Designing a minibinder for pyridoxamine 5'-phosphate oxidase

The target was pyridoxamine 5'-phosphate oxidase from Acidithrix ferrooxidans.

Target sequence: MTTFDRNGLEMLTGQECLDLLESRDFGRIGLSVNALPAILPVNYRFVDGVIIVLSASGAKLSAATNKSVVAFEVDEYSSEDEYGWSVLAIGVAFRLDEEPTLISKIDNVMEVWIDADSASLLGIRPDIISGRRISGPKNIRAFGR

Starting binder: MTEEERREILRWKLLRQIRIVEAIIQALKVMLKNGATDPKITKEEIKGWSRFLDSLKEMLEKV

Predicted complex (target, then binder):
């Protein structure tokens, strides 16, 4: 079953989005710092429905975002096939130390990153999640039939 | 890498950023309407993201 958005892009199912989030570890975060927009590359883990940003700047980022709206995006594109996908999650950022049960799960998984500053990492619990199949010019034949 | 492939990659990157920025603006507008955030700060954030969105759309038109 295939659903398309108003731009003609194939929409991924909710489960496809979750599976892709779980299977990757590098993405992009869109956020505001003092009302200034930024899009930054970040490493992440998807644990118990939460996107956890893993970076040397994670604690600094967590302090700067103060319950701000953020976007998180992960994608993959094959130039050979001119096909790819993109998953976008939107939520309000929170400090990881505000979720003690989640901290314990992270401690069991994050061998290298657990230290005194790990509790200040940035978490995103998606309120909205959506995905798209992305096609290059050779795969847009449906419109020109 | 050919010029056509380079142009396609740029177009794809721009479309991705446009999706992110549009979603942020929409979420901020909802939060502003619902009174969930400081309205003065939120209006400034929407303005900044909207200028960025306009720039991305202009760049996309040139690709």
């Amino acid at each position: 079953m295939t659903t398309f958005d108003r731009n003609g892009l194939e929409m991924l199912t909710g489960q496809e989005c979750l599976d892709l989030l779980e299977s990757r570890d590098f993405g992009r975060i869109g956020l505001s710092v003092n009302a200034l927009p930024a899009i930054l590359p970040v490493n992440y883990r998807f644990v118990d429905g939460v996107i956890i940003v893993l970076s040397a700047s994670g604690a600094k980022l967590s302090a700067a975002t103060n319950k701000s709206v953020v976007a998180f995006e992960v994608d993959e594109y094959s130039s050979e096939d001119e096909y790819g996908w993109s998953v976008l999650a939107i939520g309000v950022a929170f400090r990881l130390d505000e979720e003690p049960t989640l901290i314990s799960k992270i401690d069991n998984v994050m061998e290298v990153w657990i230290d005194a500053d790990s509790a200040s990492l940035l978490g995103i619990r998606p309120d909205i999640i959506s995905g798209r199949r992305i096609s290059g010019p050779k795969n847009i034949r449906a419109f020109g039939r | 890498m050919t010029e056509e492939e380079r142009r396609e990659i740029l177009r794809w990157k721009l479309l991705r950023q446009i999706r992110i920025v549009e979603a942020i603006i929409q979420a901020l507008k909802v939060m502003l309407k619902n009174g969930a955030t400081d309205p003065k700060i939120t209006k400034e954030e929407i303005k900044g993201w909207s200028r960025f969105l306009d720039s991305l759309k202009e760049m996309l038109e040139k690709v």

All structures, and the effect of every change, came from computational prediction rather than measurement.

The first variant, L28D in the binder's first helix, was predicted to weaken binding relative to the parent sequence, meaning the best design so far. Neither sequence settled convincingly on the target, so no contacts could explain the result.

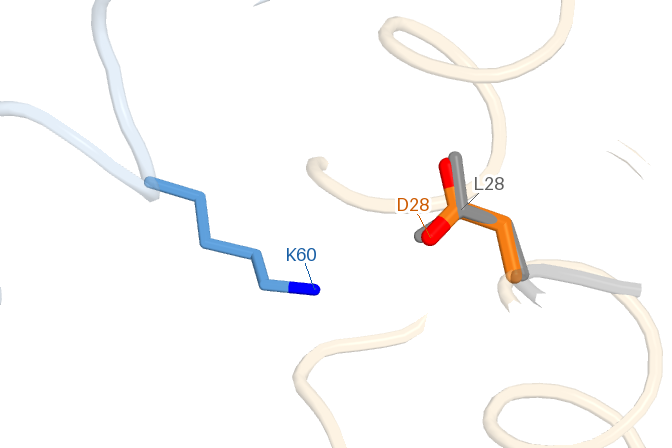
L28D near target K60, with the old binder laid onto the new pose, the old side chain in gray, the new in orange and the target in blue. The close-ups each come from a single predicted structure, whose polar contacts are dashed; the discussion ignores those that don't recur across predictions.

Making E8K and A23L together in the first helix also weakened predicted binding. One reversed a charge and the other added bulk, but without a reliable pose neither could be singled out.

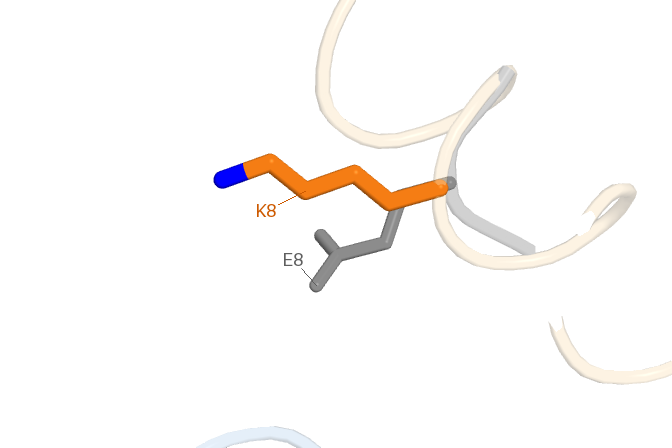
E8K, with the old binder laid onto the new pose and no target residue close enough to draw.

In the second helix, E45Y was predicted to weaken binding too. The binder's placement remained uncertain, leaving the cause open, and the starting design remained the parent sequence.

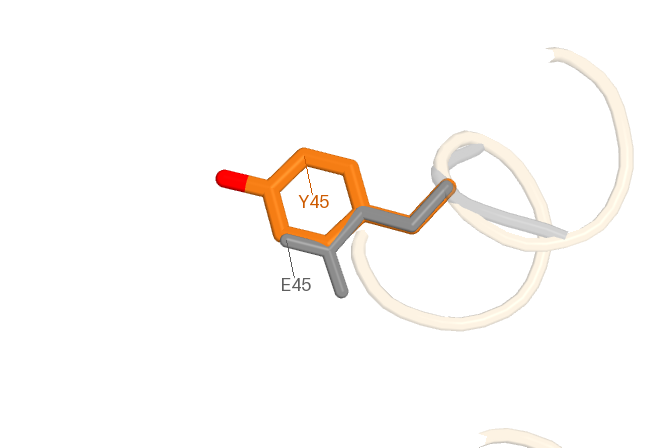
E45Y, with the old binder laid onto the new pose and no target residue close enough to draw.

The next variant combined R19W and A27Y in the first helix, and was predicted to strengthen binding. A well-defined pose now emerged. The binder's W19 lay against target S86, L88, S130, G131 and R132, while its Y27 rested on target V69, I90, D127 and I128 and hydrogen-bonded to D127. Tyrosine plausibly suited that spot, offering a ring to the hydrophobic side chains and a hydroxyl to the acid. Neither change was tested alone, and both were carried into the new parent sequence.

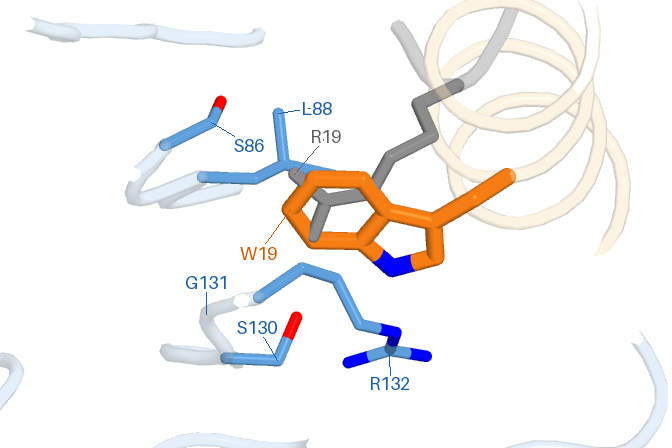
R19W with target S86, L88, S130, G131 and R132.

With E45I, predicted binding was essentially unchanged. The binder's glutamate had touched target S32, and isoleucine kept that contact while reaching A35. The position apparently did not need its charge, but the change was not kept.

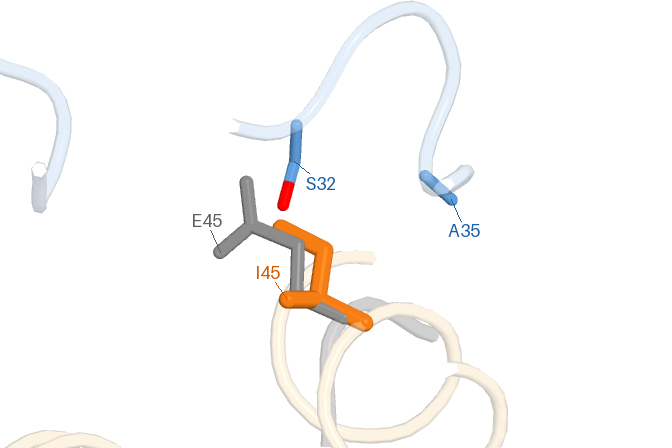
E45I with target S32 and A35.

I41E, also in the second helix, was predicted to weaken binding, and the pose became uncertain. The binder's I41 had made no consistent contact with the target, so the contacts offered no explanation.

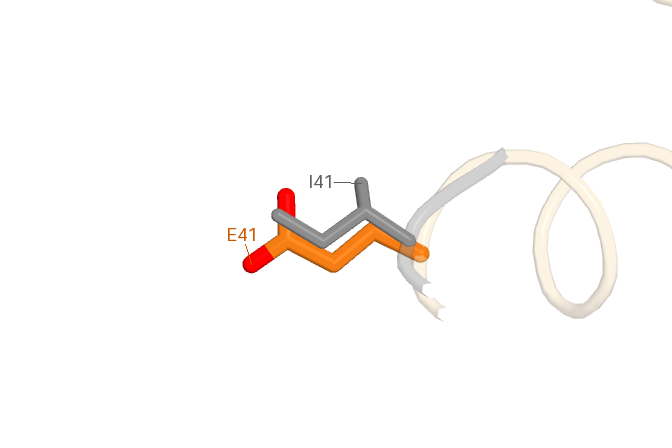
I41E, with the variant laid onto the earlier pose and no target residue close enough to draw.

Predicted binding weakened when R16Q was paired with A23G. In the parent sequence, R16 formed salt bridges with target E73 and D75 and touched S86, while the binder's A23 only grazed target L88 and I90. Glutamine lacks the positive charge, and glycine tends to loosen a helix. Either could have cost the variant its reliable pose.

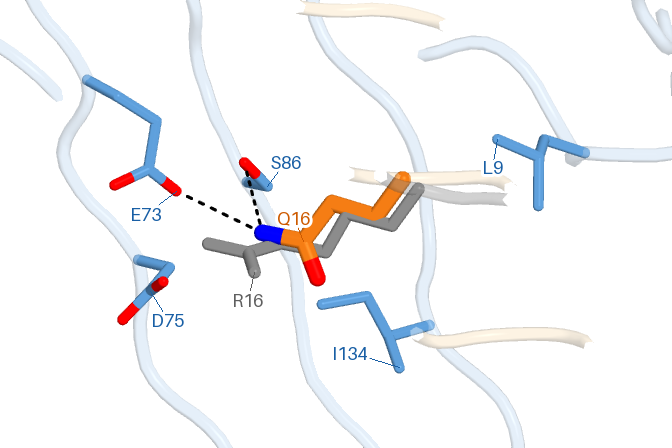
R16Q with target L9, E73, D75, S86 and I134.

W12I and G48Y together were predicted to weaken binding sharply, leaving no dependable pose. The binder's W12 had leaned on target I134, and its G48, in the second helix, had brushed target A35 and P37. Isoleucine may have covered too little surface, or tyrosine may have crowded a tight gap.

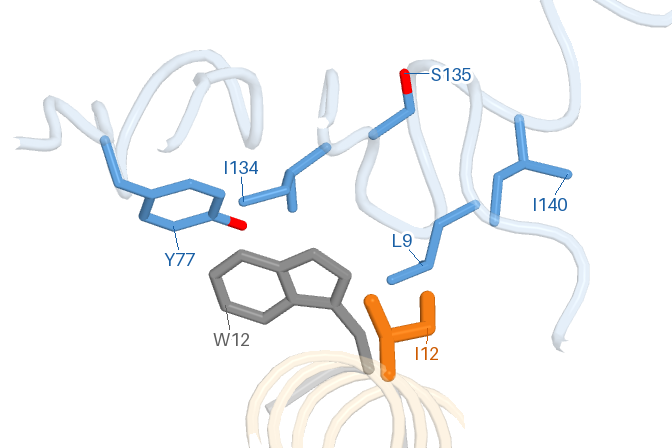
W12I with target L9, Y77, I134, S135 and I140, the variant laid onto the earlier pose.

On its own, R16P weakened predicted binding and unsettled the pose. Proline could not replace the salt bridges to target E73 and D75, and it may also have distorted the helix.

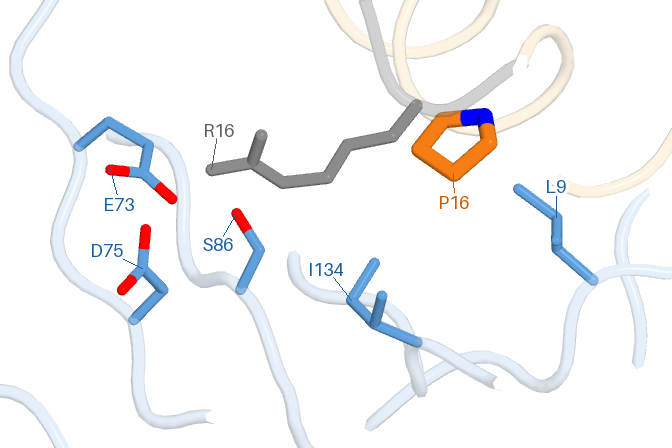
R16P with target L9, E73, D75, S86 and I134.

I24F, in the first helix, made no real difference to predicted binding. Isoleucine had sat against target A71, whereas phenylalanine spread over V69, V70, A71 and I90, and the binder's E45 picked up target A35. This hydrophobic patch seemed to accept a larger side chain without rewarding it, and the parent sequence kept its isoleucine.

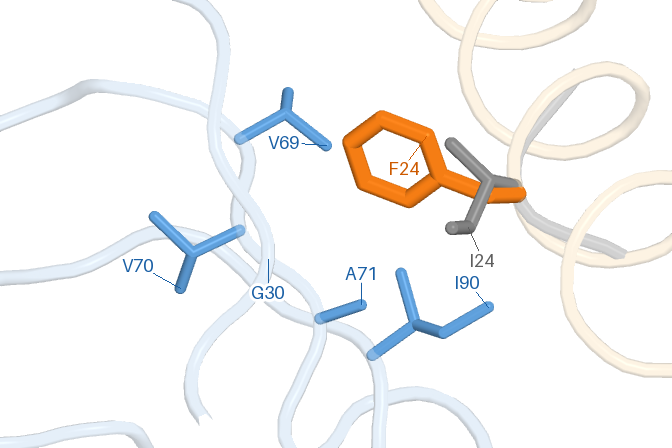
I24F with target G30, V69, V70, A71 and I90.

The combination of L15H and Y27F was predicted to weaken binding greatly, and the binder lost its defined placement. Its L15 had contacted target N7 and L9, where histidine would be a more polar partner. Phenylalanine kept the ring of Y27 but lacked the hydroxyl for bonding to target D127. That loss was a plausible cause, though it was not isolated.

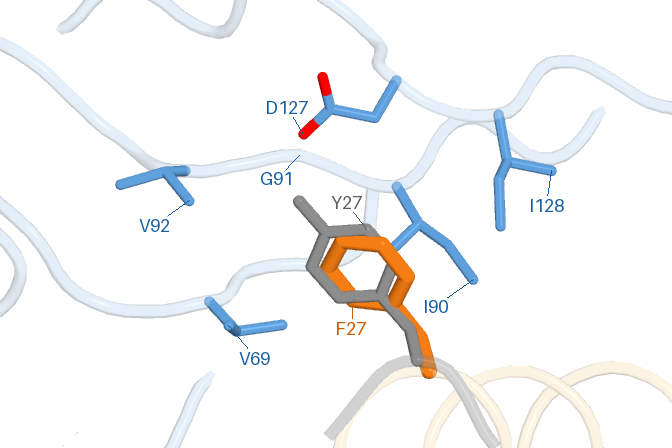
Y27F with target V69, I90, G91, V92, D127 and I128.

A large drop in predicted binding also followed I9T with Y27M, again without a trustworthy pose. The binder's I9 had only skimmed target P137, while its Y27 had been well seated among target V69, I90, D127 and I128. Losing both ring and hydroxyl therefore looked the likelier cause, although I9T could have contributed.

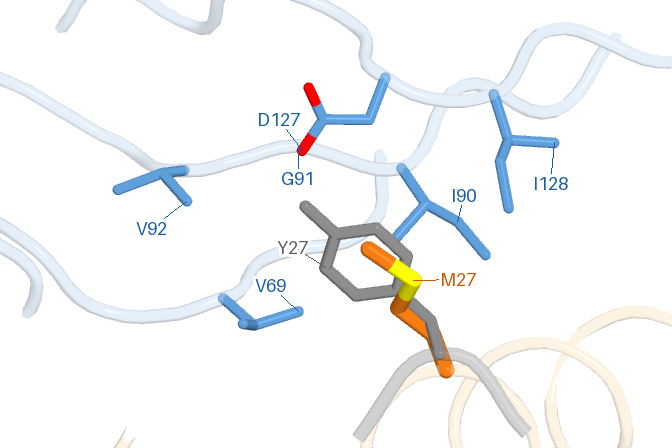
Y27M with target V69, I90, G91, V92, D127 and I128.

R16W was predicted to weaken binding and left the pose in doubt. Tryptophan offered bulk but no charge for target E73 and D75. Glutamine, proline and tryptophan had all removed that charge, which suggested that it mattered here.

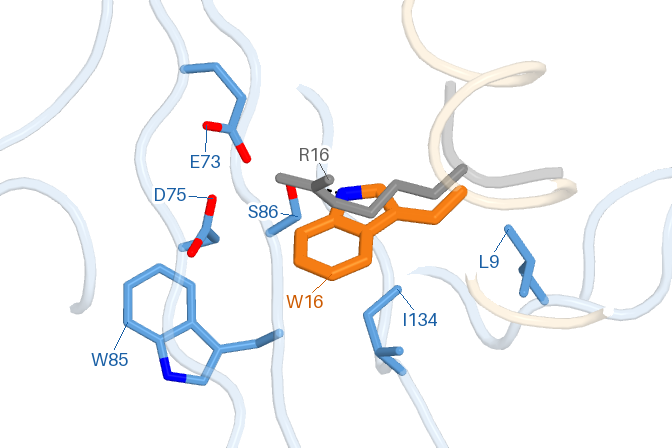
R16W with target L9, E73, D75, W85, S86 and I134.

Pairing W19E with Y27M severely weakened predicted binding. The variant gave up the tryptophan that had covered the area around target L88 and the tyrosine that had bonded to target D127. As in the starting design, which also lacked both rings, no convincing pose formed.

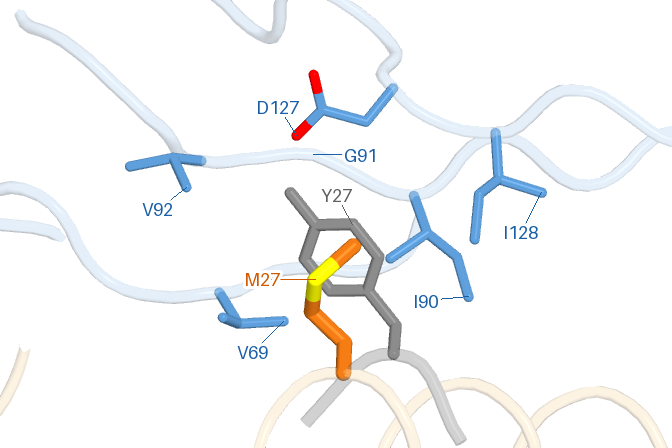
Y27M with target V69, I90, G91, V92, D127 and I128.

Q17D, in the first helix, was predicted to strengthen binding greatly. Glutamine had made no lasting target contact, whereas aspartate touched target I39, and the pose shifted. The binder's W12 gained target D75, and its R11 met target R141 despite their like charges. Meanwhile its E5 left target P137, and its L15 left target N7 and L9. An acid touching an isoleucine hardly explained so large a gain, which may instead have reflected the new seating. The nearby positive charge of target R28 could have helped, though no salt bridge to it was identified. This variant became the parent sequence.

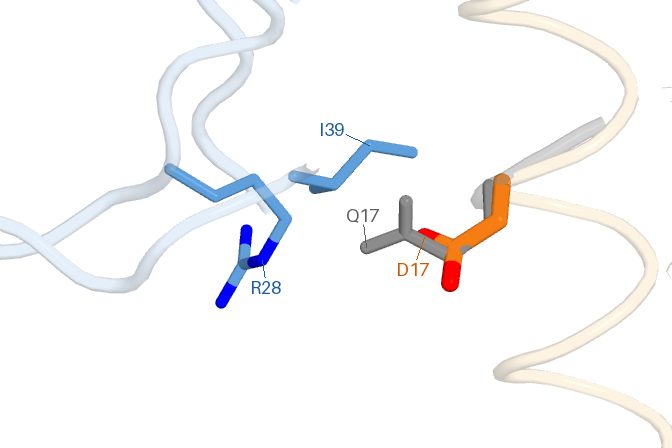
Q17D with target R28 and I39, the old binder laid onto the new pose.

I9D was predicted to strengthen binding further. In the shifted pose, the binder's I9 had no regular partner, while aspartate hydrogen-bonded to S79 in a target loop. The binder's R11 also stopped pressing against target R141. The new polar contact probably helped, and the change was kept.

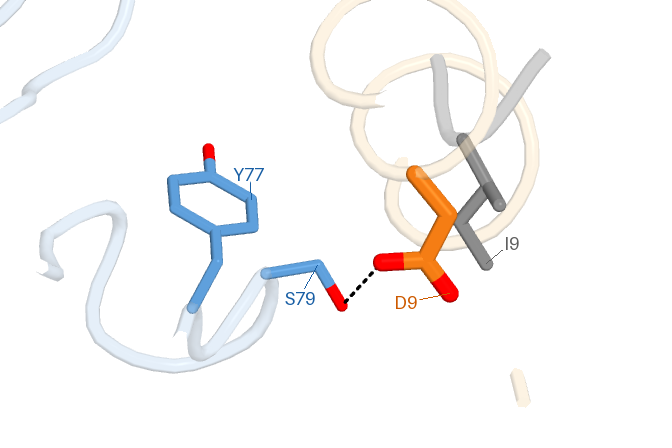
I9D with target Y77 and S79.

That variant was the best overall. It carried I9D, Q17D, R19W and A27Y, had a confidently modelled interface, and was predicted to bind far more strongly than the starting design.

Final binder: MTEEERREDLRWKLLRDIWIVEAIIQYLKVMLKNGATDPKITKEEIKGWSRFLDSLKEMLEKV

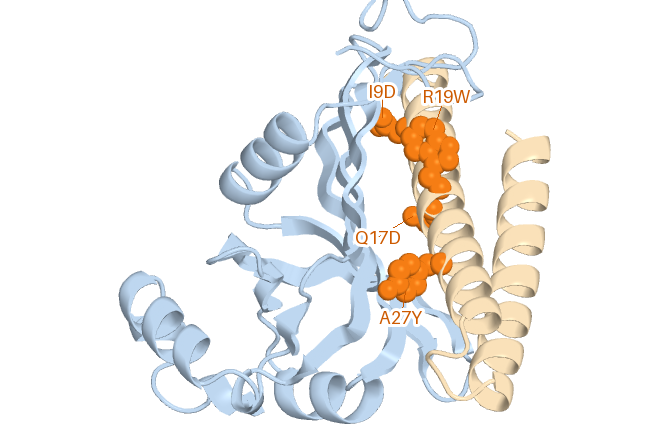
The final complex, with the target in pale blue, the binder in pale orange and the side chains that differ from the start as orange spheres.

For this target, the predictions favored a helix laid across its strands, with polar contacts toward one end and hydrophobic ones toward the other. At the polar end, they favored aspartate at binder position 9 for target S79, and at 17 beside target I39. Arginine suited binder position 16, keeping its salt bridge to target D75 even while close to the positive R28. The binder's W12 covered target D75, Y77, S86 and I134.

Farther along, the models favored tyrosine at binder position 27, packed among target V69, I90 and I128 and bonded to D127. Hydrophobic side chains filled out this face: binder I20 met target R28, I39 and E73, binder I24 met target G30 and A71, and binder L28 and M31 met target V69. From the second helix, W49 covered target G30, L31, S32 and P37, and F52 met target P37 and I39. Several of these positions were never varied, and W19, which arrived with Y27, was not among the final contacts, so their individual importance remained uncertain.

The predictions argued against removing the charge at binder position 16 or placing an acid at 28 or 41. They also disfavored replacing Y27, shrinking W12 or enlarging G48, although those changes were only tested in pairs. Extra hydrophobic contact at binder positions 24 and 45 brought no predicted gain.